User: At the site I'm looking at on the DNA repair protein RecO, from Rothia, one tryptophan stands out, with a greasy patch beside it and several arginines nearby. Here are the sequences.
Target: MSSSALSTKSHKDIAIVLRTQPLGEADRIIILLTRERGIVHAVAKGIRRSSSKFGARLEPFMLIDVSLVAGKNLETVSQVQTRRAYTSSIMGDYSAYLTGLALVEITEQLSVYDAETYTESFNLLAGALSAIARNVHQPIDVLNSFISRMMRLSGWDIQVYQCSVCGRQEDINYFSASSSGICTSCASMVGEKLLAFSDDVKSYIDDVSSGRWEQVDSQIQQSIKLRSLELLTRYLQWHVEKPIRSIEVALKDFHAS
Starting binder, a 63-residue minibinder: MDEELKKELKEFLKDNDLVVDDVIDWLEEKIGKEKAKKIYKSLDFKPKNLSDEILEAFKEKLK

Predicted complex (target, then binder):
């Protein structure tokens, strides 16, 4: 991108606020997932003052129309208009809040690996935030669906009905944090510690990853959802090579529920 | 009657800047919150063809 393409004119986009961090005494850096340009870091000048013109419009989970002015290293937020205040609904429900934190952390962590799918990631995140804000689906189901679909967008689709080693479609009884489904025959040849992969868990993961919400919203035992989150989290963390702390917190909350 | 509302929905869905919530709000205004929720709850939150999926859900869920 040439420096002339970073003119003084505002550029508009639709965006989701992923997180913010302090910059000096009065300002914050806003980390945005933008629909047309992916992850953008922008300064919101004066936002920490009580008289700030931005108010709560730049808090995590907000869906906004934003005008950005190009800068040397950071863009600057010039105008913000709220499209959806997911934040207010999500903050009123602790499980939804913990889930929202996980959704945005997962988004940011995976964006490093696949910058070309950011429009699809944007749509998936907006839909997931809408679902938990409106309480249309259980937060744990939204989280399981989001993990599995984001892993697919990143090139690490989860194999529920096929052995990742030999390709057979029978006796997929083990789960590998590195490669997902493993059949019983291949389990003895894999040096990695494997986890049990029951039929109920496979069916549930297949449903959430495929958006079959009538099936997902039926009477499914909480233990199946919890087990699925544990497996998907191990798979995600192995591939990003670090823990995703917000999921660990959400998982503890789901266990206490 | 359903065909007239379906036509209005198709015209509304031509806006390229819509997100799923815009459609939900439109439906809530036209058919009420409870009926709109039935449509939204059956949809994938990452729809590929929003208009066709919503129109089919509208027909199937509100009989």
């Amino acid at each position: 991108m040439s420096s002339s393409a970073l003119s003084t004119k505002s550029h508009k986009d639709i965006a989701i606020v992923l997180r913010t961090q302090p910059l000096g005494e009065a300002d914050r850096i806003i980390i945005l997932l933008t629909r047309e340009r992916g992850i953008v870091h922008a300064v919101a000048k004066g936002i920490r003052r009580s008289s700030s013109k931005f108010g709560a419009r730049l808090e995590p989970f907000m869906l906004i129309d934003v005008s950005l002015v190009a800068g040397k290293n950071l863009e600057t937020v010039s105008q913000v208009q709220t499209r959806r205040a997911y934040t207010s609904s999500i903050m009123g429900d602790y499980s939804a809040y913990l889930t929202g934190l996980a959704l945005v952390e997962i988004t940011e962590q995976l964006s490093v690996y696949d910058a070309e799918t950011y429009t699809e990631s944007f749509n998936l995140l907006a839909g997931a935030l809408s679902a938990i804000a409106r309480n249309v689906h259980q937060p744990i189901d939204v989280l399981n669906s989001f993990i599995s679909r984001m892993m697919r967008l990143s090139g690490w689709d989860i194999q529920v009905y096929q052995c990742s080693v030999c390709g057979r479609q029978e006796d997929i009884n083990y789960f590998s944090a590195s490669s997902s489904g493993i059949c019983t025959s291949c389990a003895s040849m894999v040096g990695e510690k494997l986890l049990a992969f029951s039929d109920d868990v496979k069916s549930y993961i297949d449903d959430v990853s495929s958006g079959r919400w009538e099936q997902v919203d039926s009477q499914i035992q909480q233990s199946i959802k919890l087990r699925s989150l544990e497996l998907l989290t191990r798979y995600l963390q192995w591939h990003v090579e670090k823990p995703i702390r917000s999921i660990e917190v959400a998982l503890k909350d789901f266990h206490a529920s | 009657m359903d065909e007239e509302l379906k036509k209005e929905l198709k015209e509304f869905l031509k806006d390229n800047d819509l997100v799923v919530d815009d459609v939900i709000d439109w439906l809530e205004e036209k058919i009420g919150k409870e009926k709109a929720k039935k449509i939204y709850k059956s949809l994938d939150f990452k729809p590929k063809n929003l208009s066709d999926e919503i129109l089919e859900a509208f027909k199937e869920k509100l009989k």
What does the binder set against that tryptophan?

Model: Phe45, in a binder loop, packs on the target's Trp213 and on its neighbors Leu124, Gly127, Ala128 and Ser145. Elsewhere, the binder's Asp21, Asp22, Asp25 and Glu28, all on helix 2, face the target's Arg83, Arg84 and Arg134. Everything here, the structures as well as the verdicts on binding, comes from computation; nobody has measured an affinity.

User: Take the first candidate, Phe45 to Gln. Does it leave binding intact?

Model: No, it is predicted to impair binding, so the starting design remains the running best. Phe45 covers a largely nonpolar patch, and with Gln45 the model no longer settles on a placement for the binder. Probably a polar, non-aromatic chain suits that patch poorly.

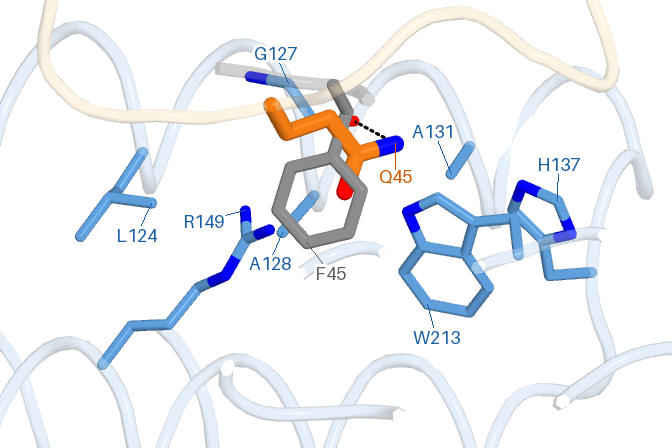
Phe45 to Gln, with the old side chain in gray, the new one in orange and target residues, including Leu124, Ala128 and Trp213, in blue. Only one of the repeated predictions is pictured each time, with dashes for its possible hydrogen bonds; the text counts only contacts that most of the models share.

User: Does the binder bind better with Asp22 to Phe, Asp25 to Glu, Tyr40 to Trp and Lys61 to His?

Model: No, worse, by prediction, and the running best stands. Asp22 and Asp25 form salt bridges with the target's arginines, Tyr40 on helix 3 packs on its Val136, and Lys61 on helix 4 pairs with its Glu214. None of these contacts can be relied on in the candidate. Phe22 has no charge to offer Arg83 and Arg84, which may contribute, but four replacements share the blame.

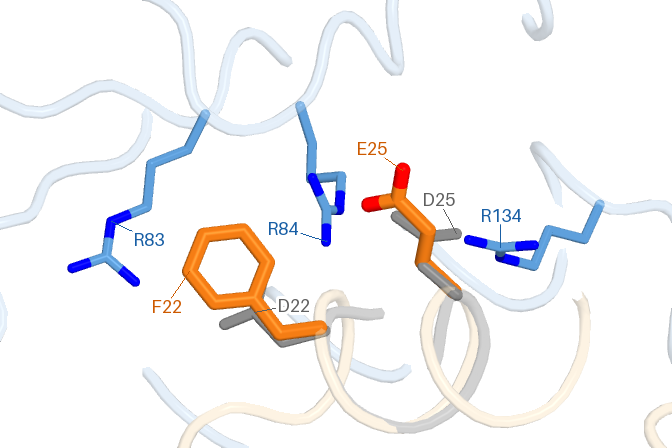
Asp22 to Phe and Asp25 to Glu, laid onto the earlier design's pose near the target's Arg83, Arg84 and Arg134.

User: Does pairing Leu18 to Glu with Ile24 to Asp improve binding?

Model: No, it is predicted to make binding worse, and it is dropped. Loop residue Leu18 sits at the edge of the target's Arg35, while Ile24 on helix 2 packs on Arg134. Neither new contact is modelled reliably. Acids near arginines might look favorable, so the contacts don't explain this result.

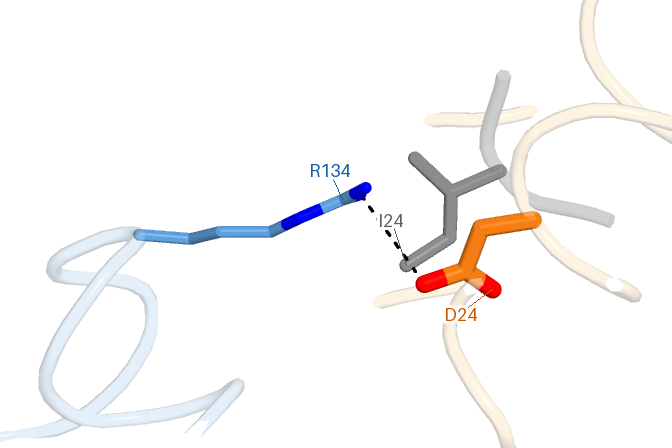
Ile24 to Asp, beside the target's Arg134.

User: Where does the Leu43 to His candidate stand relative to the running best?

Model: Level with it, by prediction, so it isn't carried forward. Leu43, in the loop before Phe45, only grazes the target's His137 and Trp213; His43 only grazes Trp213. Phe45 also loses its packing on Leu124, Gly127 and Ala128, and Lys46 comes near the like-charged Arg149. Why this costs so little, the contacts don't say.

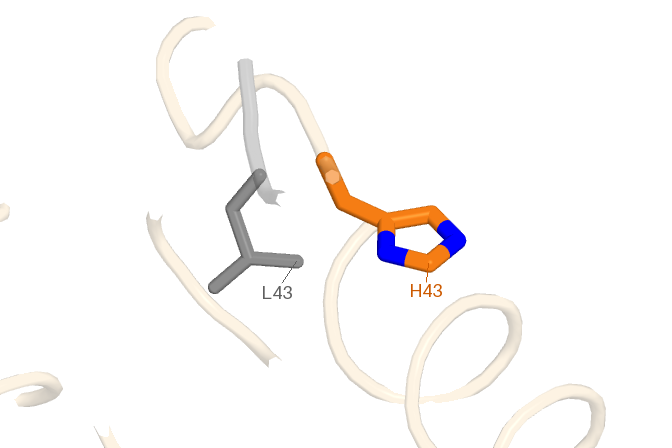
Leu43 to His, with no target residue close enough to be drawn.

User: Can I order Leu18 to His, Tyr40 to Leu, Ser42 to Asp and Asp44 to Thr together without worrying about losing binding?

Model: No, predicted binding likely drops, and the running best is kept. Before, Tyr40 packs on the target's Val136, Asp44 in the loop pairs with Arg149, and Ser42 lies near Glu214. Afterwards no dependable interface remains. Asp42 may put a negative charge too near Glu214, though the four effects can't be separated.

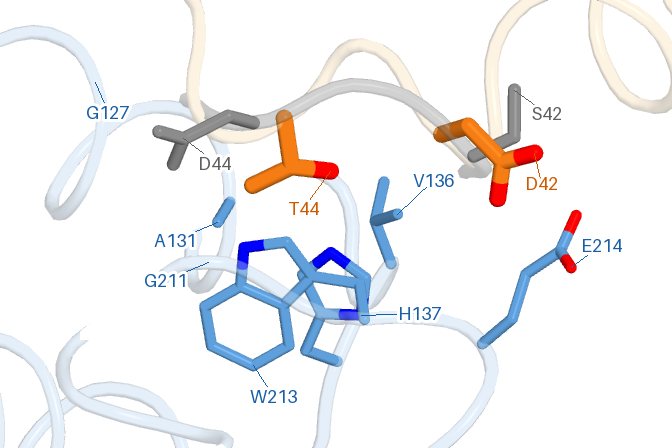
Ser42 to Asp and Asp44 to Thr, laid onto the earlier design's pose near target residues including Val136, Trp213 and Glu214.

User: My colleague thinks Asp25 to Trp with Tyr40 to Phe binds more poorly than the running best. Is that true?

Model: Yes, your colleague is right, as far as the prediction goes; the candidate is set aside. Asp25 makes salt bridges with the target's Arg84 and Arg134, and uncharged Trp25 can't replace them, a likely part of the problem. Phe40 changes the residue on Val136 as well, so its share is unknown.

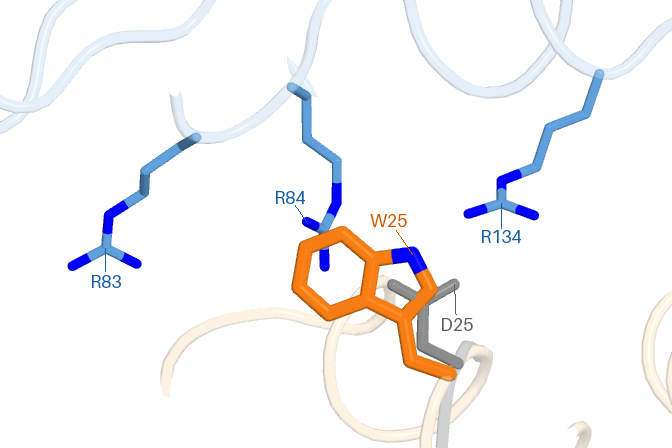
Asp25 to Trp, laid onto the earlier design's pose near the target's Arg83, Arg84 and Arg134.

User: Does Tyr40 to His, on its own, leave binding intact?

Model: Yes, and it is predicted to improve it, making this the new running best. Tyr40 packs only on the target's Val136; His40 packs on Ser130 and Arg134 too. The smaller, more polar ring probably suits this mixed surface. Nearby, Lys37 now hydrogen-bonds to the backbone of the target's Asn135 and packs on Val136, and Asp17 pairs with Arg83. In exchange, Asp21 loses its salt bridge with Arg84, and Phe45 its packing on Ser145.

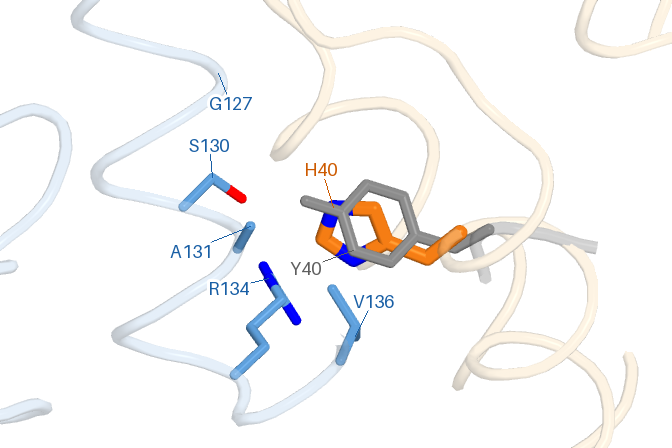
Tyr40 to His, near the target's Ser130, Arg134 and Val136.

User: With His40 in place, does the binder bind better with Asp21 to Gln and Asp22 to Ser?

Model: No, far worse, by prediction, so both aspartates stay. Asp21 pairs with the target's Arg134 and hydrogen-bonds to Tyr86 and Ser130; Asp22 pairs with Arg83 and Arg84. The candidate has no trustworthy pose. Removing two negative charges facing arginines is the likely reason, without showing which matters more.

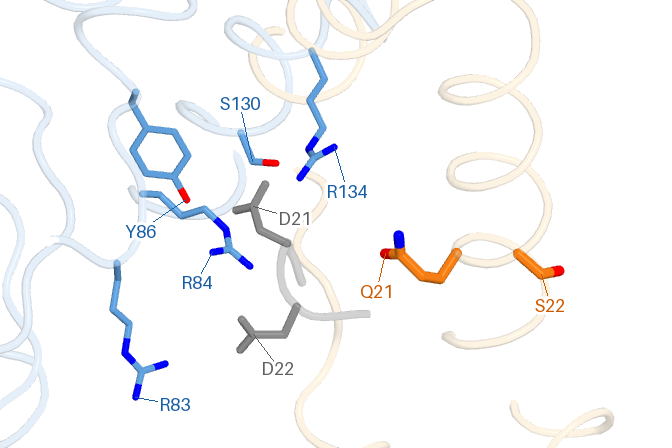
Asp21 to Gln and Asp22 to Ser, laid onto the earlier design's pose near target residues including Arg83, Arg84 and Arg134.

User: Does Asp22 to Asn combined with His40 to Leu improve binding?

Model: No, it is predicted to make binding far worse, and the running best is unchanged. Asp22's salt bridges and His40's packing on the target's Ser130, Arg134 and Val136 are no longer modelled with confidence. Asn22 lacks the charge to pair with arginines, a plausible cause, but Leu40 may matter equally.

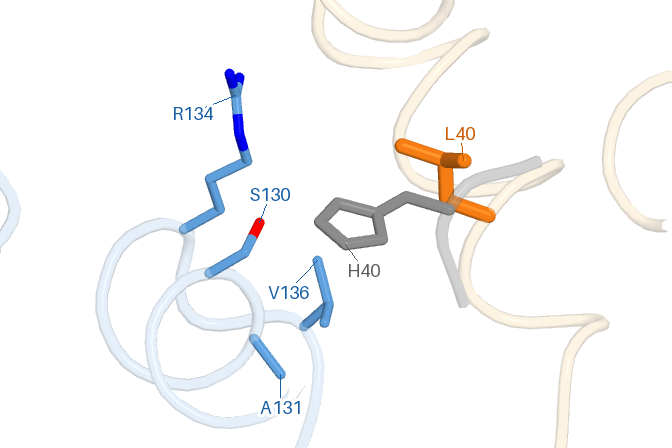
His40 to Leu, laid onto the earlier design's pose near the target's Ser130, Arg134 and Val136.

User: Where does the candidate with Asp17 to Gly, Glu28 to Leu, Leu43 to Pro and Lys46 to Arg stand?

Model: Far behind the running best, by prediction, and it goes no further. Asp17, in the loop before helix 2, pairs with the target's Arg35 and Arg83; Glu28 pairs with Arg134. Lys46 packs on Asn123 and Leu124, and Leu43 does little. Losing two acids opposite arginines probably hurts, but the four changes can't be told apart.

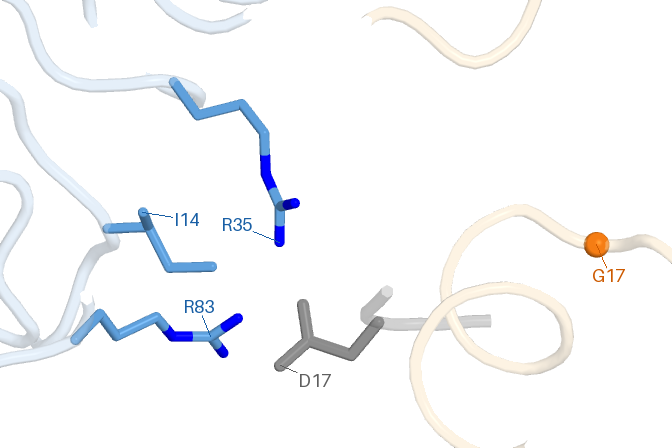
Asp17 to Gly, laid onto the earlier design's pose near the target's Ile14, Arg35 and Arg83.

User: Can I order Asp21 to Glu with Phe45 to Thr without worrying about losing binding?

Model: No, predicted binding likely drops, and by a lot, so neither is kept. Phe45 now packs on the target's Leu124, Gly127, Ala128, Ala131, Val142 and Trp213. Thr45 is probably too small to cover that patch. Glu21 keeps the charge on a longer chain, and its part in the loss is unclear.

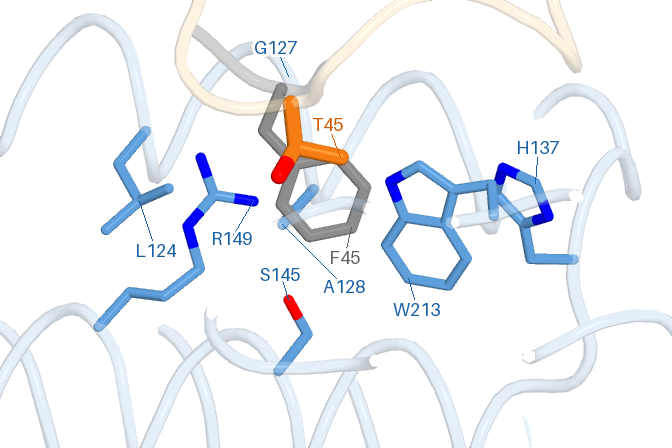
Phe45 to Thr, near target residues including Leu124, Ala128 and Trp213.

User: My colleague expects Asp22 to Glu plus His40 to Tyr to bind more poorly than the running best. Is that so?

Model: Yes, the prediction agrees with your colleague, and His40 remains. This candidate restores the tyrosine that His40 outperformed when changed alone, which may account for the loss. Glu22 is still acidic, but whether its extra length hurts can't be judged here, as the binder again lacks a settled pose.

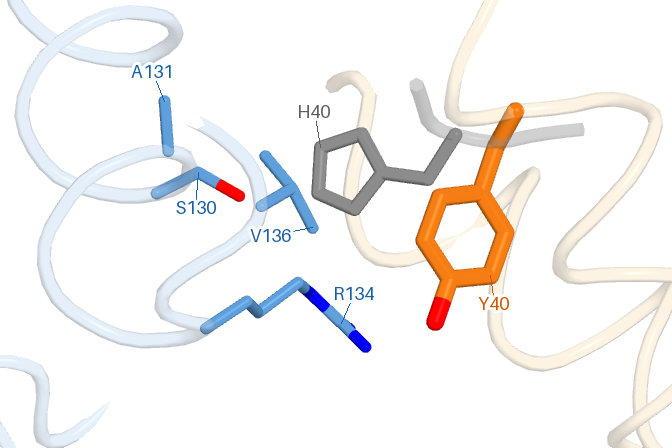
His40 to Tyr, near the target's Ser130, Arg134 and Val136.

User: Does Asp17 to Glu leave binding intact?

Model: Yes, essentially untouched, by prediction; with no gain, Asp17 stays. Glu17 keeps the salt bridge with the target's Arg83 and the backbone hydrogen bond to it, but loses Arg35. Around it, Asp21 gains a salt bridge with Arg84 while losing its backbone hydrogen bond there, and Asp22 lets go of Arg84. The preserved charge probably explains the tolerance.

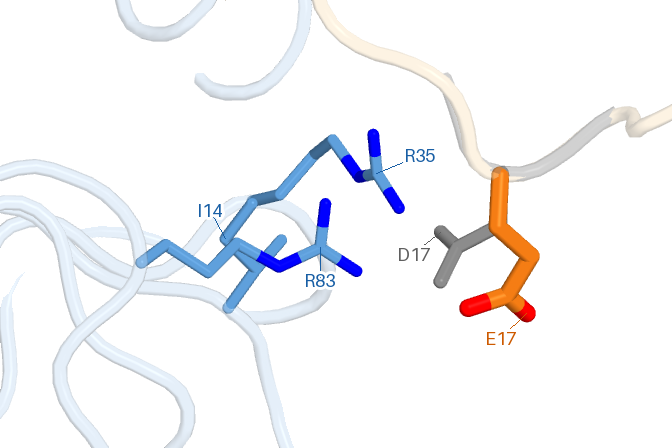
Asp17 to Glu, near the target's Ile14, Arg35 and Arg83.

User: Does the binder bind better with Phe45 to Trp and Lys46 to Asn?

Model: Yes, better, by prediction, and both replacements are carried forward. Trp45 keeps all of Phe45's contacts and adds the target's Ser145, probably because its aromatic surface is larger. Asn46 gives up Lys46's packing on Asn123 and Leu124, and His40 gains a hydrogen bond to Ser130. The pair was not separated, so Trp45 can't claim all the credit.

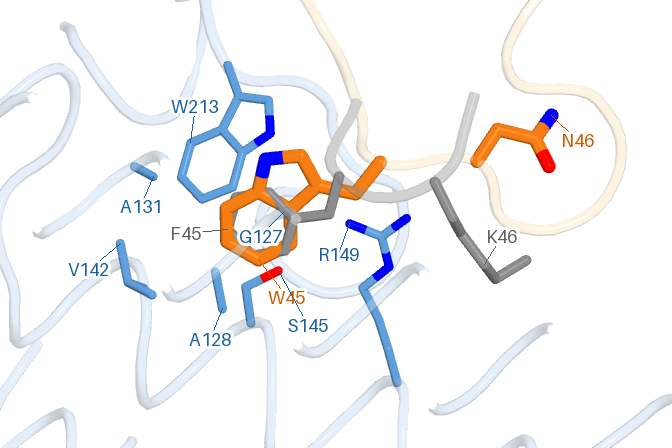
Phe45 to Trp and Lys46 to Asn, near target residues including Ala131, Ser145, Arg149 and Trp213.

User: Does Asp44 to Asn with Asn49 to Gly improve binding?

Model: Yes, according to the prediction, and this pair joins the running best. Asp44 holds the target's Arg149 through its backbone alone. Asn44 keeps that bond, and its side chain adds hydrogen bonds to Arg149 and to the backbone of Gly211. A neutral, polar side chain seems to fit here. Position 49 has no steady target contact before or after, so any contribution from Gly49 is unexplained.

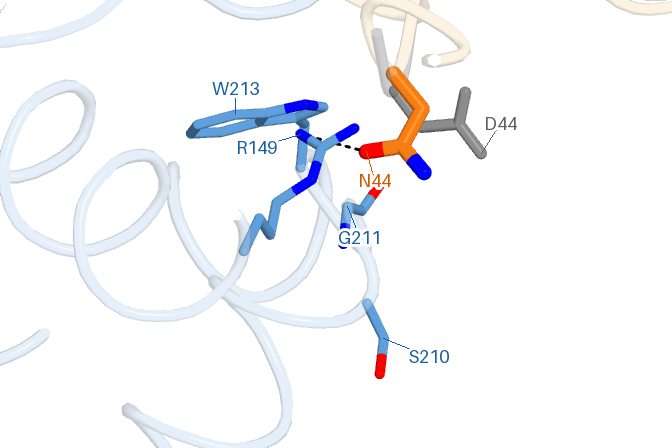
Asp44 to Asn, near the target's Arg149, Ser210, Gly211 and Trp213.

User: Where does a candidate with His40 to Tyr, Asn44 to Asp, Trp45 to Phe and Asn46 to Lys stand?

Model: Far behind the running best, by prediction, so all four are rejected. Tyr40 keeps only the target's Val136, Phe45 loses Leu124 and Ala131, and Asp44 gives up Gly211 for a salt bridge with Arg149 and a hydrogen bond to Trp213. Lys46 does gain a salt bridge with Glu120. The smaller aromatic at 45 may be part of the cost; the individual shares are unknown.

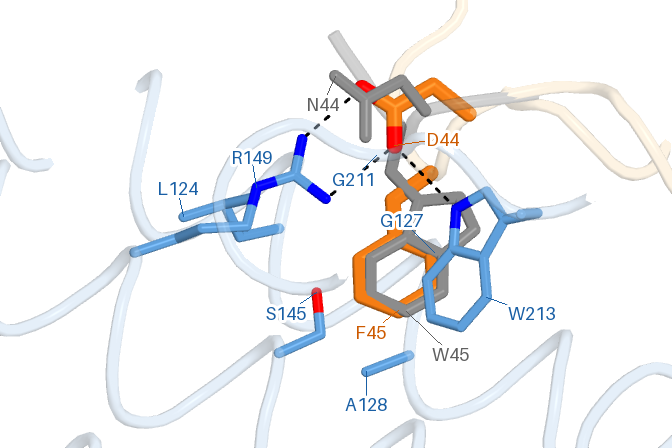
Asn44 to Asp and Trp45 to Phe, near target residues including Leu124, Arg149, Gly211 and Trp213.

User: Can I order Asp21 to Glu with Trp45 to Thr without worrying about losing binding?

Model: No, predicted binding likely drops steeply, and the running best holds. Trp45's broad packing around the target's Trp213 has no reliable successor, and neither do Asp21's contacts with Arg84, Tyr86, Ser130 and Arg134. Thr45 offers little surface for the patch, a likely factor, with Glu21's share again unresolved.

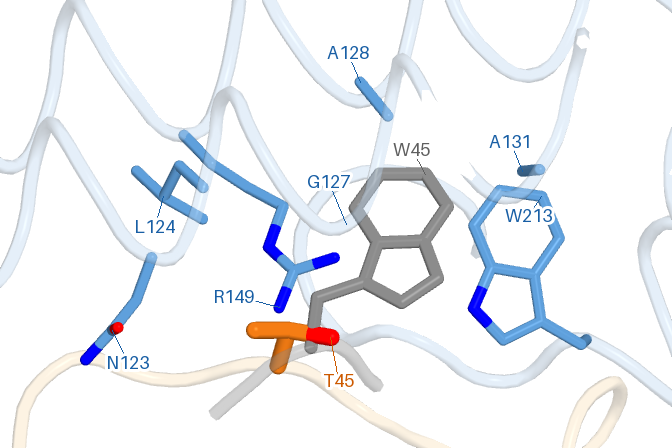
Trp45 to Thr, near target residues including Leu124, Ala128, Ala131 and Trp213.

User: My colleague thinks Leu5 to Ile, Val20 to Ile, Ser51 to Ala and Ile54 to Phe together bind more poorly than the running best. Is that true?

Model: No, the candidate is predicted to bind more strongly, and it replaces the running best. Only position 20, on helix 2, lies near the target: Val20 grazes Ala126 and Ser130, and Ile20 also reaches Gly127. Positions 5, 51 and 54 have no steady target contact, and Pro47 loses its packing on Leu124. The contacts explain little of this gain.

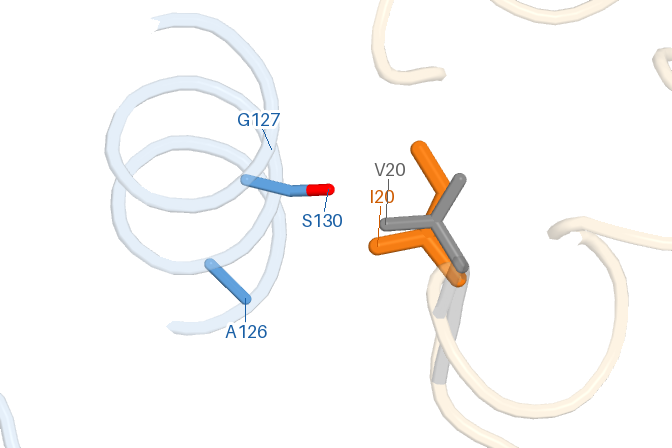
Val20 to Ile, near the target's Ala126, Gly127 and Ser130.

User: So which design finishes on top?

Model: That last candidate is the overall best, predicted to be far better than the starting design.
Final binder: MDEEIKKELKEFLKDNDLVIDDVIDWLEEKIGKEKAKKIHKSLNWNPKGLADEFLEAFKEKLK

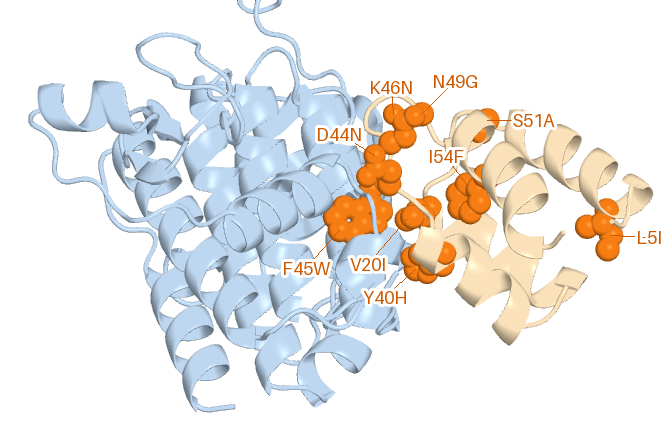
The whole final complex, with the target in pale blue, the binder in pale orange and the side chains that differ from the start as orange spheres.

User: What does this target want from a binder?

Model: The predictions favor a large aromatic at position 45, over the patch around the target's Trp213. Gln45 fails alone and Thr45 fails in both pairings; Trp45 looks better than Phe45, though always tested with other changes.

They favor acids at 17, 21, 22, 25 and 28, facing the target's arginines. Every candidate that neutralizes one of them falls, always alongside other changes. Glu17 is tolerated alone, while Glu at 21, 22 or 25 appears only in losing combinations, so aspartate is the safer choice there.

Position 40 favors histidine, the clearest single gain, near Ser130, Arg134 and Val136. Position 44 favors asparagine, which can hydrogen-bond to Arg149 and Gly211, though it arrived with Gly49. Lys61, opposite Glu214, is worth keeping, but was never tested alone.

Avoid small or polar side chains at 45 and uncharged ones opposite the arginines. Be wary of acids at 18 and 24, which fail as a pair for reasons the contacts leave open.